# Side-chain replacements in a minibinder against a Butyricimonas DUF6266 family protein

Target, the DUF6266 family protein or a domain of it: MATRKSLFDCFSGKLGNVVLYTRFGKGFVRICPTRVNNPRTELQMFYRARLRRVNTFYSAVRQTPLAEIWRAAAREVNTGANVLFNKMNIRAFNGEKGIFYDRLHFTTGSLPLAEEMRVRRLSEREVLLTWKNIAVLNKDRKWDRLLVIVMMENDLFDVILPKVPGSMRWDEEAVVCLPEGVKEVKYLYCAFVSGNWDKCSDNQFLEIPDSAESVR

Starting 92-residue minibinder: PSEEERRREEEERLKEEFIDELFRIFIEEMKRRLREIIRETKGDPAERQRLLAKQYKLKKRFRKIVREVEDNPYDPELHEEIRKRVQELLRQ

A model of the two together, with the target as the first chain:
């Protein structure tokens, strides 16, 4: 009795709800249950979309210097950087559509936030950020660099870090050049980072005024 | 704490106070210049960026001066020389 003696040997495996297999030189046919499951499809699709999109967002952030911030933060709590990032950002995504931009976390950390952070448009591509240092700061905080982040609204969530050369927390102001694009940049995120990038603040969310507002 | 430890702590405090003074002098002038740059270059972003690059160069030189204070023991004669160097930097 060879292992292959029937018309169906080339179909070894599942055929519909019928399973074909051979055991001890005999052919067996066995009915397997129909594919079960009626998942709660809308809820599952919503959560799968959230997870897919936050993973795509993490992939974009990982390709920037921000990756070092998330690795350091994850080490502090003994978890993976992707796990921590996804946990903090998944609620910013509304299924397949919509982003709650004010819920996005590009940075996380214990460095102090600036007070009265404001943005004013100076030109089509320039904004002025101003803030105040009301709390007493130690000397290392004076040197903290301003970190500015812009995310382009596309399926890849392209993350751009405009350069702000020579910025220091003590300055209380900075002129930032925005990237050129098809769409006007609407949202800006800022944070402070230590000179060696081992410490960071949480990000602060800002809505950039449109060009009509800057005429004032 | 030993007498040597107290002296080191006092000298470190005086050094930090001197660094705070340097920041005050430098930052007040940089803020004043930024307001002037923004006003004078209204409608001319290229000129604004050129003037901001000059400020960046001044900030780099200021940072080096402050590093020199940080890397050395407290020394009032050195600090007086450094104050003059910061004021000379600000004449540029």
């Amino acid at each position: 009795m060879a292992t292959r003696k029937s018309l169906f040997d080339c179909f070894s495996g599942k055929l519909g709800n019928v399973v074909l297999y051979t055991r001890f030189g005999k052919g067996f046919v066995r009915i397997c249950p129909t594919r079960v499951n009626n998942p709660r499809t809308e809820l599952q699709m919503f959560y799968r979309a959230r997870l897919r999109r936050v993973n795509t967002f993490y992939s974009a952030v990982r390709q920037t210097p921000l990756a070092e911030i998330w690795r350091a933060a994850a080490r502090e709590v003994n978890t993976g950087a992707n796990v921590l990032f996804n946990k903090m950002n998944i609620r910013a995504f509304n299924g397949e559509k919509g982003i709650f931009y004010d819920r996005l976390h590009f940075t996380t950390g214990s460095l102090p936030l600036a007070e009265e952070m404001r943005v004013r448009r100076l030109s089509e591509r320039e904004v002025l950020l101003t803030w105040k240092n009301i709390a007493v700061l130690n000397k290392d905080r004076k040197w903290d660099r301003l970190l500015v982040i812009v995310m382009m609204e596309n399926d890849l969530f392209d993350v751009i870090l405009p350069k702000v050369p020579g910025s220091m927390r003590w300055d209380e102001e900075a002129v930032v050049c925005l990237p050129e694009g098809v769409k006007e940049v609407k949202y800006l995120y800022c944070a402070f980072v230590s000179g060696n990038w081992d410490k960071c603040s949480d990000n602060q969310f800002l809505e950039i005024p449109d060009s009509a507002e800057s005429v004032r | 704490p030993s007498e040597e430890e107290r002296r080191r702590e006092e000298e470190e405090r005086l050094k930090e106070e001197f660094i705070d003074e340097l920041f005050r002098i430098f930052i007040e002038e940089m803020k004043r210049r930024l307001r002037e740059i923004i006003r004078e270059t209204k409608g001319d972003p290229a000129e604004r960026q050129r003037l901001l690059a000059k400020q960046y160069k001044l900030k780099k030189r200021f940072r080096k001066i402050v590093r020199e204070v940080e890397d050395n023991p407290y020394d009032p004669e050195l600090h007086e020389e450094i104050r003059k160097r910061v004021q000379e930097l600000l004449r540029q």

Binder helices 1 and 2 lay across a site combining two target tryptophans (Trp143, Trp170), hydrophobic strand residues (Leu122, Leu128, Val175) and acidic groups (Glu126, Asp171, Glu172, Glu173). Below, residues numbered above 100 are the target's, and the rest the binder's.

All structures and outcomes came from prediction, not experiment. Each mutant was made from, and compared with, the template, the best design so far.

## The hydrophobic strands and the Lys139 edge

The first mutant carried leucine in place of Glu16, serine in place of Ile38 and isoleucine in place of Leu52. Glu16 had grazed Lys139, Ile38 had rested on Leu122 and Leu128, and Leu52 on Val175. It ranked far lower. Ile52 kept its partner, but Ser38 scarcely reached Leu122, suggesting a cost in hydrophobic packing.

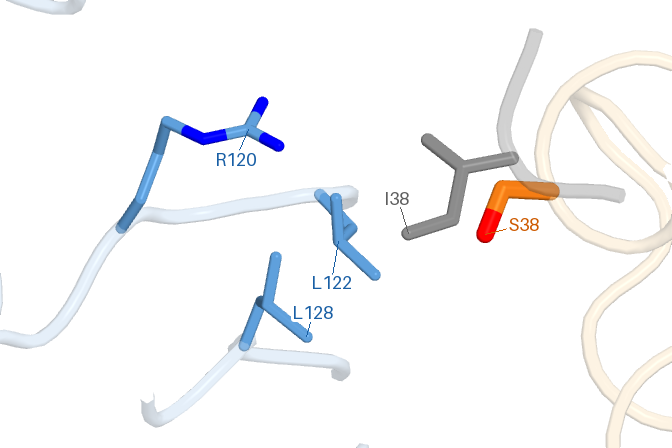
Serine in place of Ile38 near target Leu122 and Leu128, with the old side chain gray, the new orange and target residues blue. Here and below, any dashes link polar atoms that lie close in one sampled model; the text follows the consensus of the predictions, so the two can differ.

Next came arginine in place of Glu9 and Lys84, and glutamine in place of Glu16, the only one of these touching the target. The combination was predicted to be neutral and was not retained. Gln16 still grazed Lys139 and neither arginine found a partner, consistent with peripheral positions.

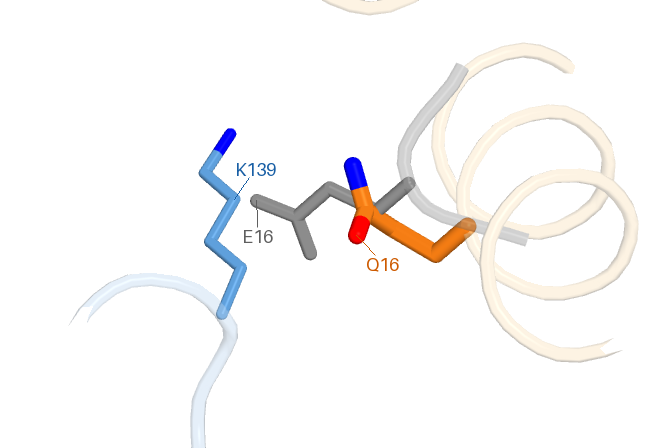
Glutamine in place of Glu16 beside target Lys139.

Tryptophan in place of both Glu16 and Ile38 was combined with glutamine for Asp20, which had paired with Lys142, and phenylalanine for Arg63, which had lain against Trp143. The calculation strongly disfavored this mutant. No reliable binding arrangement emerged, possibly because the added rings crowded the interface.

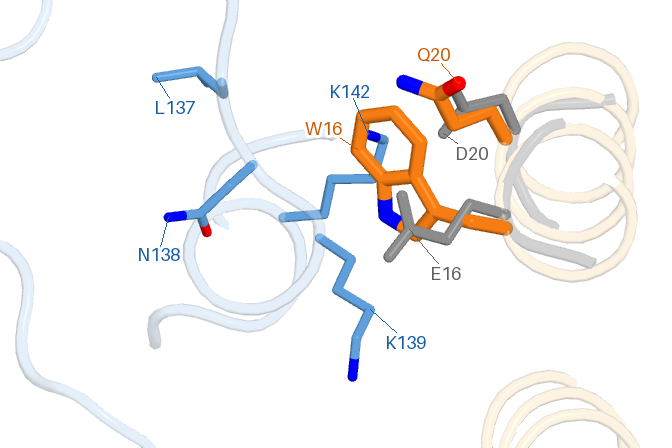
Tryptophan in place of Glu16 and glutamine in place of Asp20, overlaid on the template's pose near target Lys139 and Lys142.

## Around the target tryptophans

Helix 2 received lysine in place of Pro45, arginine for Gln49, valine for Lys59 and glutamine for Glu70. Gln49 had hydrogen-bonded to Glu126 and Lys59 had formed a salt bridge with Asp171; the others made only glancing contacts. The mutant ranked far lower. Its placement was uncertain, but valine cannot form a salt bridge, a plausible cost.

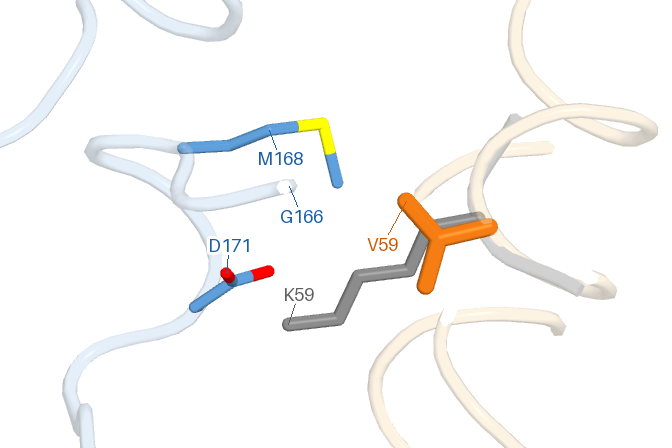
Valine in place of Lys59, overlaid on the template's pose near target Gly166 and Asp171.

Valine in place of Phe23 came with lysine for Arg35 and histidine for Gln55. Only Phe23 had steady partners: Lys142, Trp143, Met168 and Trp170. This mutant ranked higher and became the template. Val23 retained both tryptophans, while Lys31 gained contact with Glu173, Leu34 with Val175 and Arg63 with Met168. The smaller side chain may have let the helices settle, although its effect was not isolated.

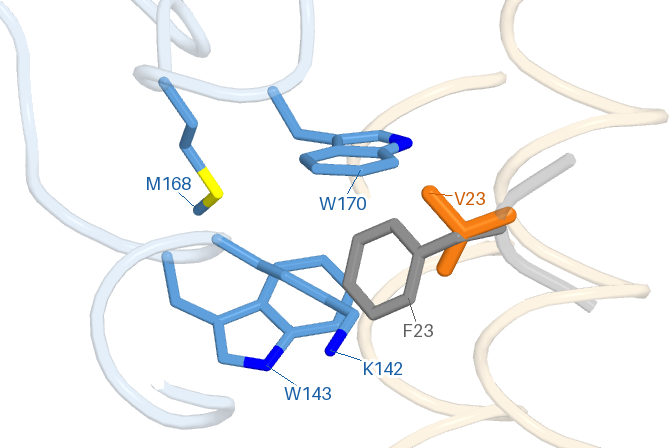
Valine in place of Phe23 beside target Trp143 and Trp170.

## The acidic stretch from Asp171 to Glu173

Another mutant had serine in place of Arg24, methionine for Ile27, glutamate for Leu34 and arginine for Lys59. Arg24 had brushed Trp170, Ile27 had contacted Trp170 and Asp171, Leu34 had met Glu173 and Val175, and Lys59 had paired with Asp171. The set was predicted to be strongly deleterious. No dependable complex emerged; Glu34 may have been repelled by Glu173.

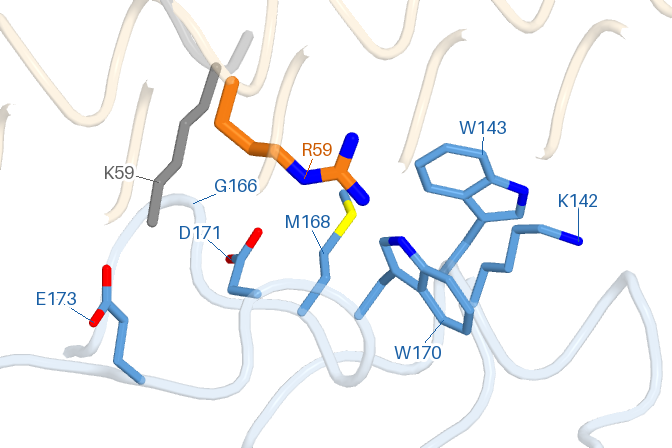
Arginine in place of Lys59, overlaid on the template's pose near target Asp171 and Glu173.

Three of the same contact positions then took tryptophan in place of Ile27, histidine for Leu34 and asparagine for Lys59. The mutant ranked far below the template. Its geometry was unresolved, leaving crowding, poorer hydrophobic packing and lost charge as possible causes.

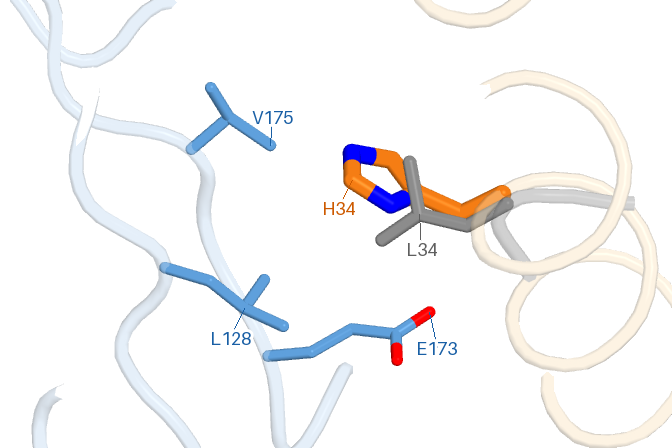
Histidine in place of Leu34, overlaid on the template's pose near target Leu128, Glu173 and Val175.

Tyrosine in place of Ile27 accompanied arginine for Met30, glutamate for Lys31 and leucine for Arg63. Met30 had grazed Glu173, Lys31 had paired with Glu172, and Arg63 had touched Trp143 and Met168. The calculation heavily disfavored the combination and could not place it reliably. Reversing the charge opposite Glu172 probably contributed.

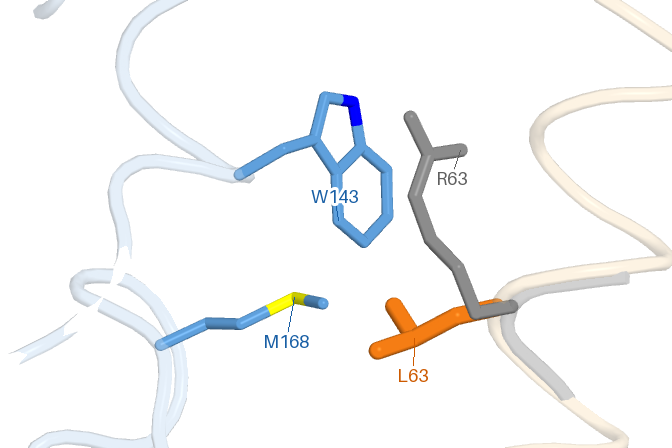
Leucine in place of Arg63, overlaid on the template's pose near target Trp143 and Met168.

## Glu126, Glu172 and the neighboring strands

Glutamate in place of Lys31 recurred with alanine for Glu12, which had skimmed Lys139, and methionine for Arg48, the salt-bridge partner of Glu126. This mutant ranked far lower. It lacked a well-defined pose, plausibly because two target glutamates were left without their positive partners.

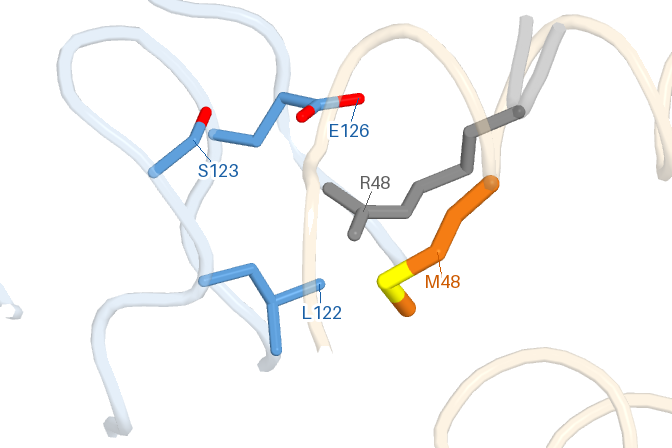
Methionine in place of Arg48, overlaid on the template's pose near target Leu122 and Glu126.

At those two salt bridges, arginine in place of Lys31 and lysine in place of Arg48 were combined with phenylalanine for Tyr56, which had touched Pro165, and isoleucine for Val66, which had touched Trp143. The predicted effect was strongly deleterious. Both bridges survived without their accompanying packing, Phe56 moved to Val175, Val23 lost Trp143 and Ile38 lost Leu128. Despite new polar contacts elsewhere, preserving charge was apparently insufficient.

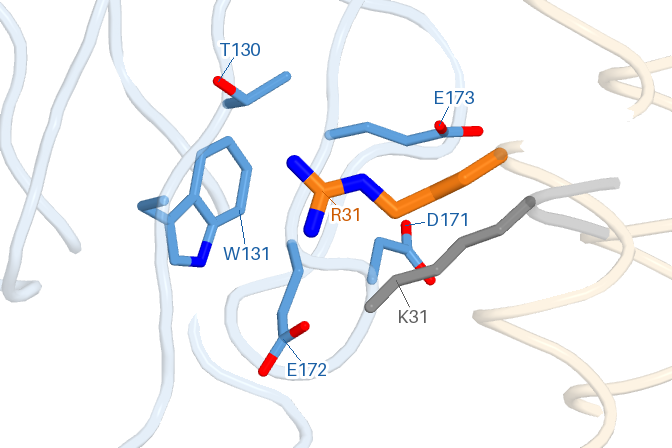
Arginine in place of Lys31 beside target Glu172 and Glu173.

Alanine in place of Ile38, tyrosine for Arg48 and phenylalanine for Leu52 altered the side chains covering Leu122, Leu128, Glu126 and Val175. The mutant was strongly disfavored. No trustworthy pose resulted, perhaps reflecting a poorer hydrophobic fit and the missing charge at position 48.

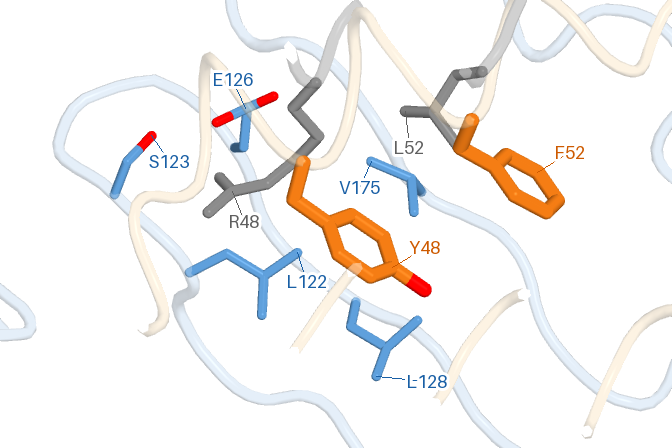
Tyrosine in place of Arg48 and phenylalanine in place of Leu52, overlaid on the template's pose near target Glu126 and Val175.

Phenylalanine in place of Leu34, which had met Glu173 and Val175, came with leucine for Glu16 and glutamate for Arg24, neighbors of Lys139 and Trp170 respectively. The mutant ranked lower. Phe34 additionally reached Leu128 and Ala174, but Val23 lost Trp170 and Ile27 lost Asp171, so local gains may have come at the expense of packing further along helix 1.

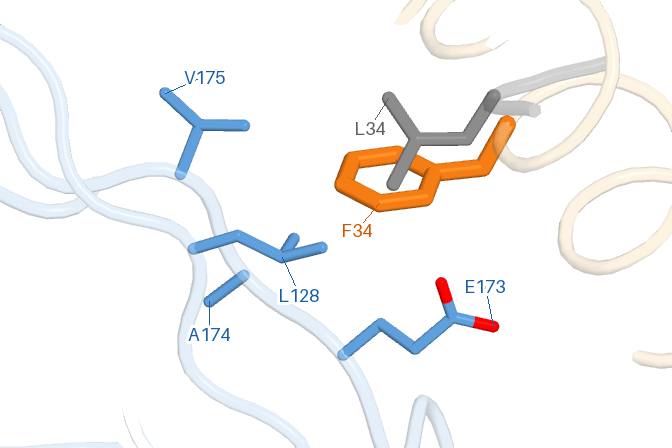
Phenylalanine in place of Leu34 among target Leu128, Glu173, Ala174 and Val175.

## Trp170 and its surroundings

Leucine in place of Ile27, which had contacted Trp170 and Asp171, was joined by threonine for Glu16, beside Lys139, and glutamate for Arg48, opposite Glu126. The calculation ranked this mutant far lower. Its contacts were uncertain, but repulsion between Glu48 and Glu126 was a likely factor.

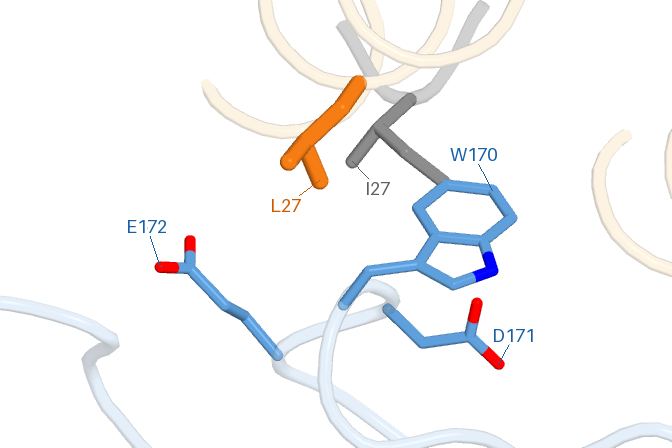
Leucine in place of Ile27 near target Trp170, Asp171 and Glu172.

Valine in place of Ile27 was combined with glutamine for Asp20, glutamate for Lys35 and alanine for Arg63. Asp20 had paired with Lys142, Lys35 had lacked a steady partner, and Arg63 had rested on Trp143 and Met168. The set was predicted to be beneficial and became the template. Glu35 formed a salt bridge with Arg120, Val27 met Trp170 and Glu172, Ala63 kept Trp143, and Phe26 gained Trp170, although Gln20 gave up the Lys142 bridge. The new charge pair and smaller side chains may both have helped.

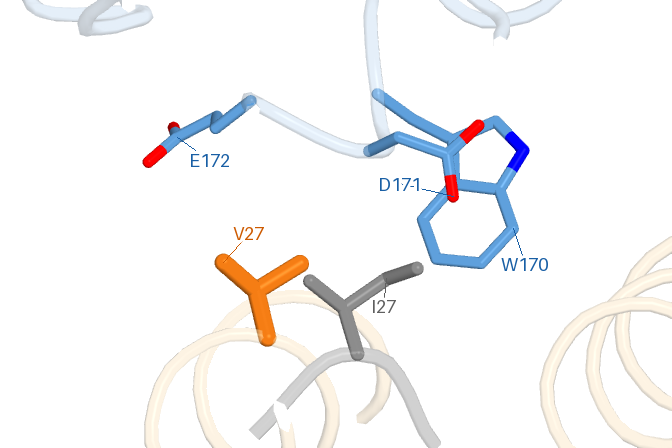
Valine in place of Ile27 near target Trp170, Asp171 and Glu172.

Alanine in place of Val23, asparagine for Lys31 and isoleucine for Tyr56 changed the partners of Trp170, Glu172 and Pro165 respectively, alongside methionine for the noncontacting Glu12. The mutant ranked far lower. Ala23 and Ile56 kept their contacts, but Asn31 only skimmed the acidic stretch, and Phe26 and Val27 lost Trp170. The missing Glu172 bridge and reduced tryptophan packing were probable causes.

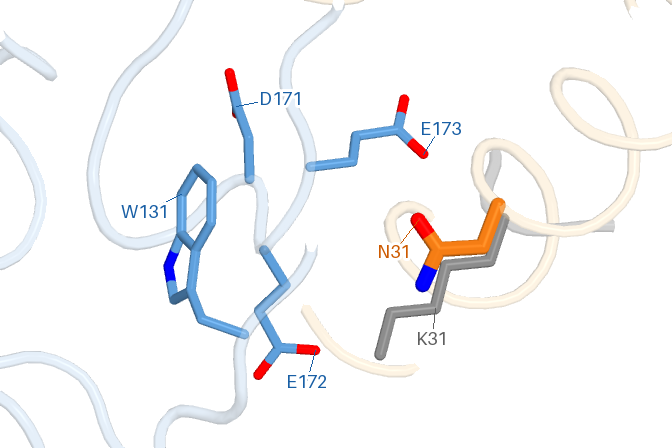
Asparagine in place of Lys31 near target Asp171, Glu172 and Glu173.

Tryptophan in place of Ala63, which had touched Trp143, came with asparagine for Met30 and lysine for His55, which had respectively grazed and hydrogen-bonded to Glu173. The calculation disfavored this mutant. Trp63 contacted both target tryptophans and Lys55 paired with Glu173, yet Phe26, Val27 and Lys59 all lost Trp170. The large ring may have displaced better-fitting neighbors.

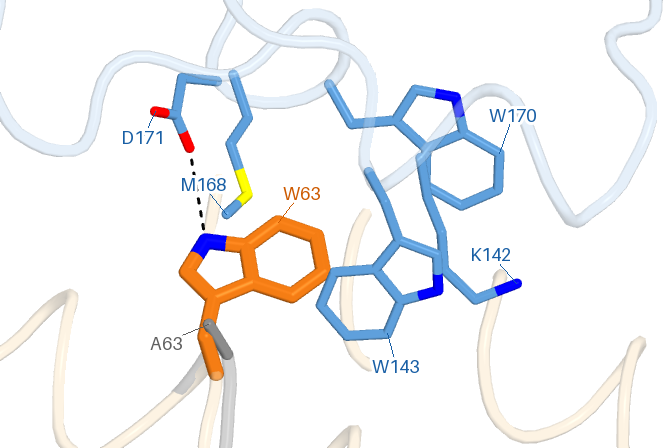
Tryptophan in place of Ala63 among target Trp143, Met168 and Trp170.

## The interface as a whole

The best design ranked far above the start and had a confidently predicted interface. It carried Gln20, Val23, Val27, Glu35, His55 and Ala63.

Final sequence: PSEEERRREEEERLKEEFIQELVRIFVEEMKRRLEEIIRETKGDPAERQRLLAKHYKLKKRFAKIVREVEDNPYDPELHEEIRKRVQELLRQ

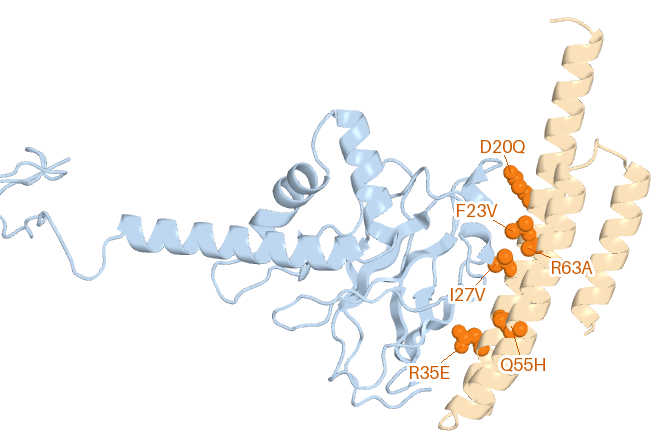
The final complex, with the target pale blue, the binder pale orange and side chains differing from the start as orange spheres.

Around target Trp143 and Trp170, the predictions favored compact hydrophobic residues at binder positions 23, 27 and 63, supported by Phe26, Phe62 and Val66. Aliphatic Leu34, Ile38 and Leu52 covered the hydrophobic strands. The favored design also matched the target's charges: Lys31 with Glu172, Arg48 with Glu126, Lys59 with Asp171 and Glu173, Glu35 with Arg120, and Glu16 and Glu70 with Lys142.

The predictions disfavored mutants that removed positive charge at 31, 48 or 59, shortened Ile38, or put aromatic rings at 27, 34 or 63, even where a ring added contacts. Because replacements always came in groups, each of these preferences remained an inference.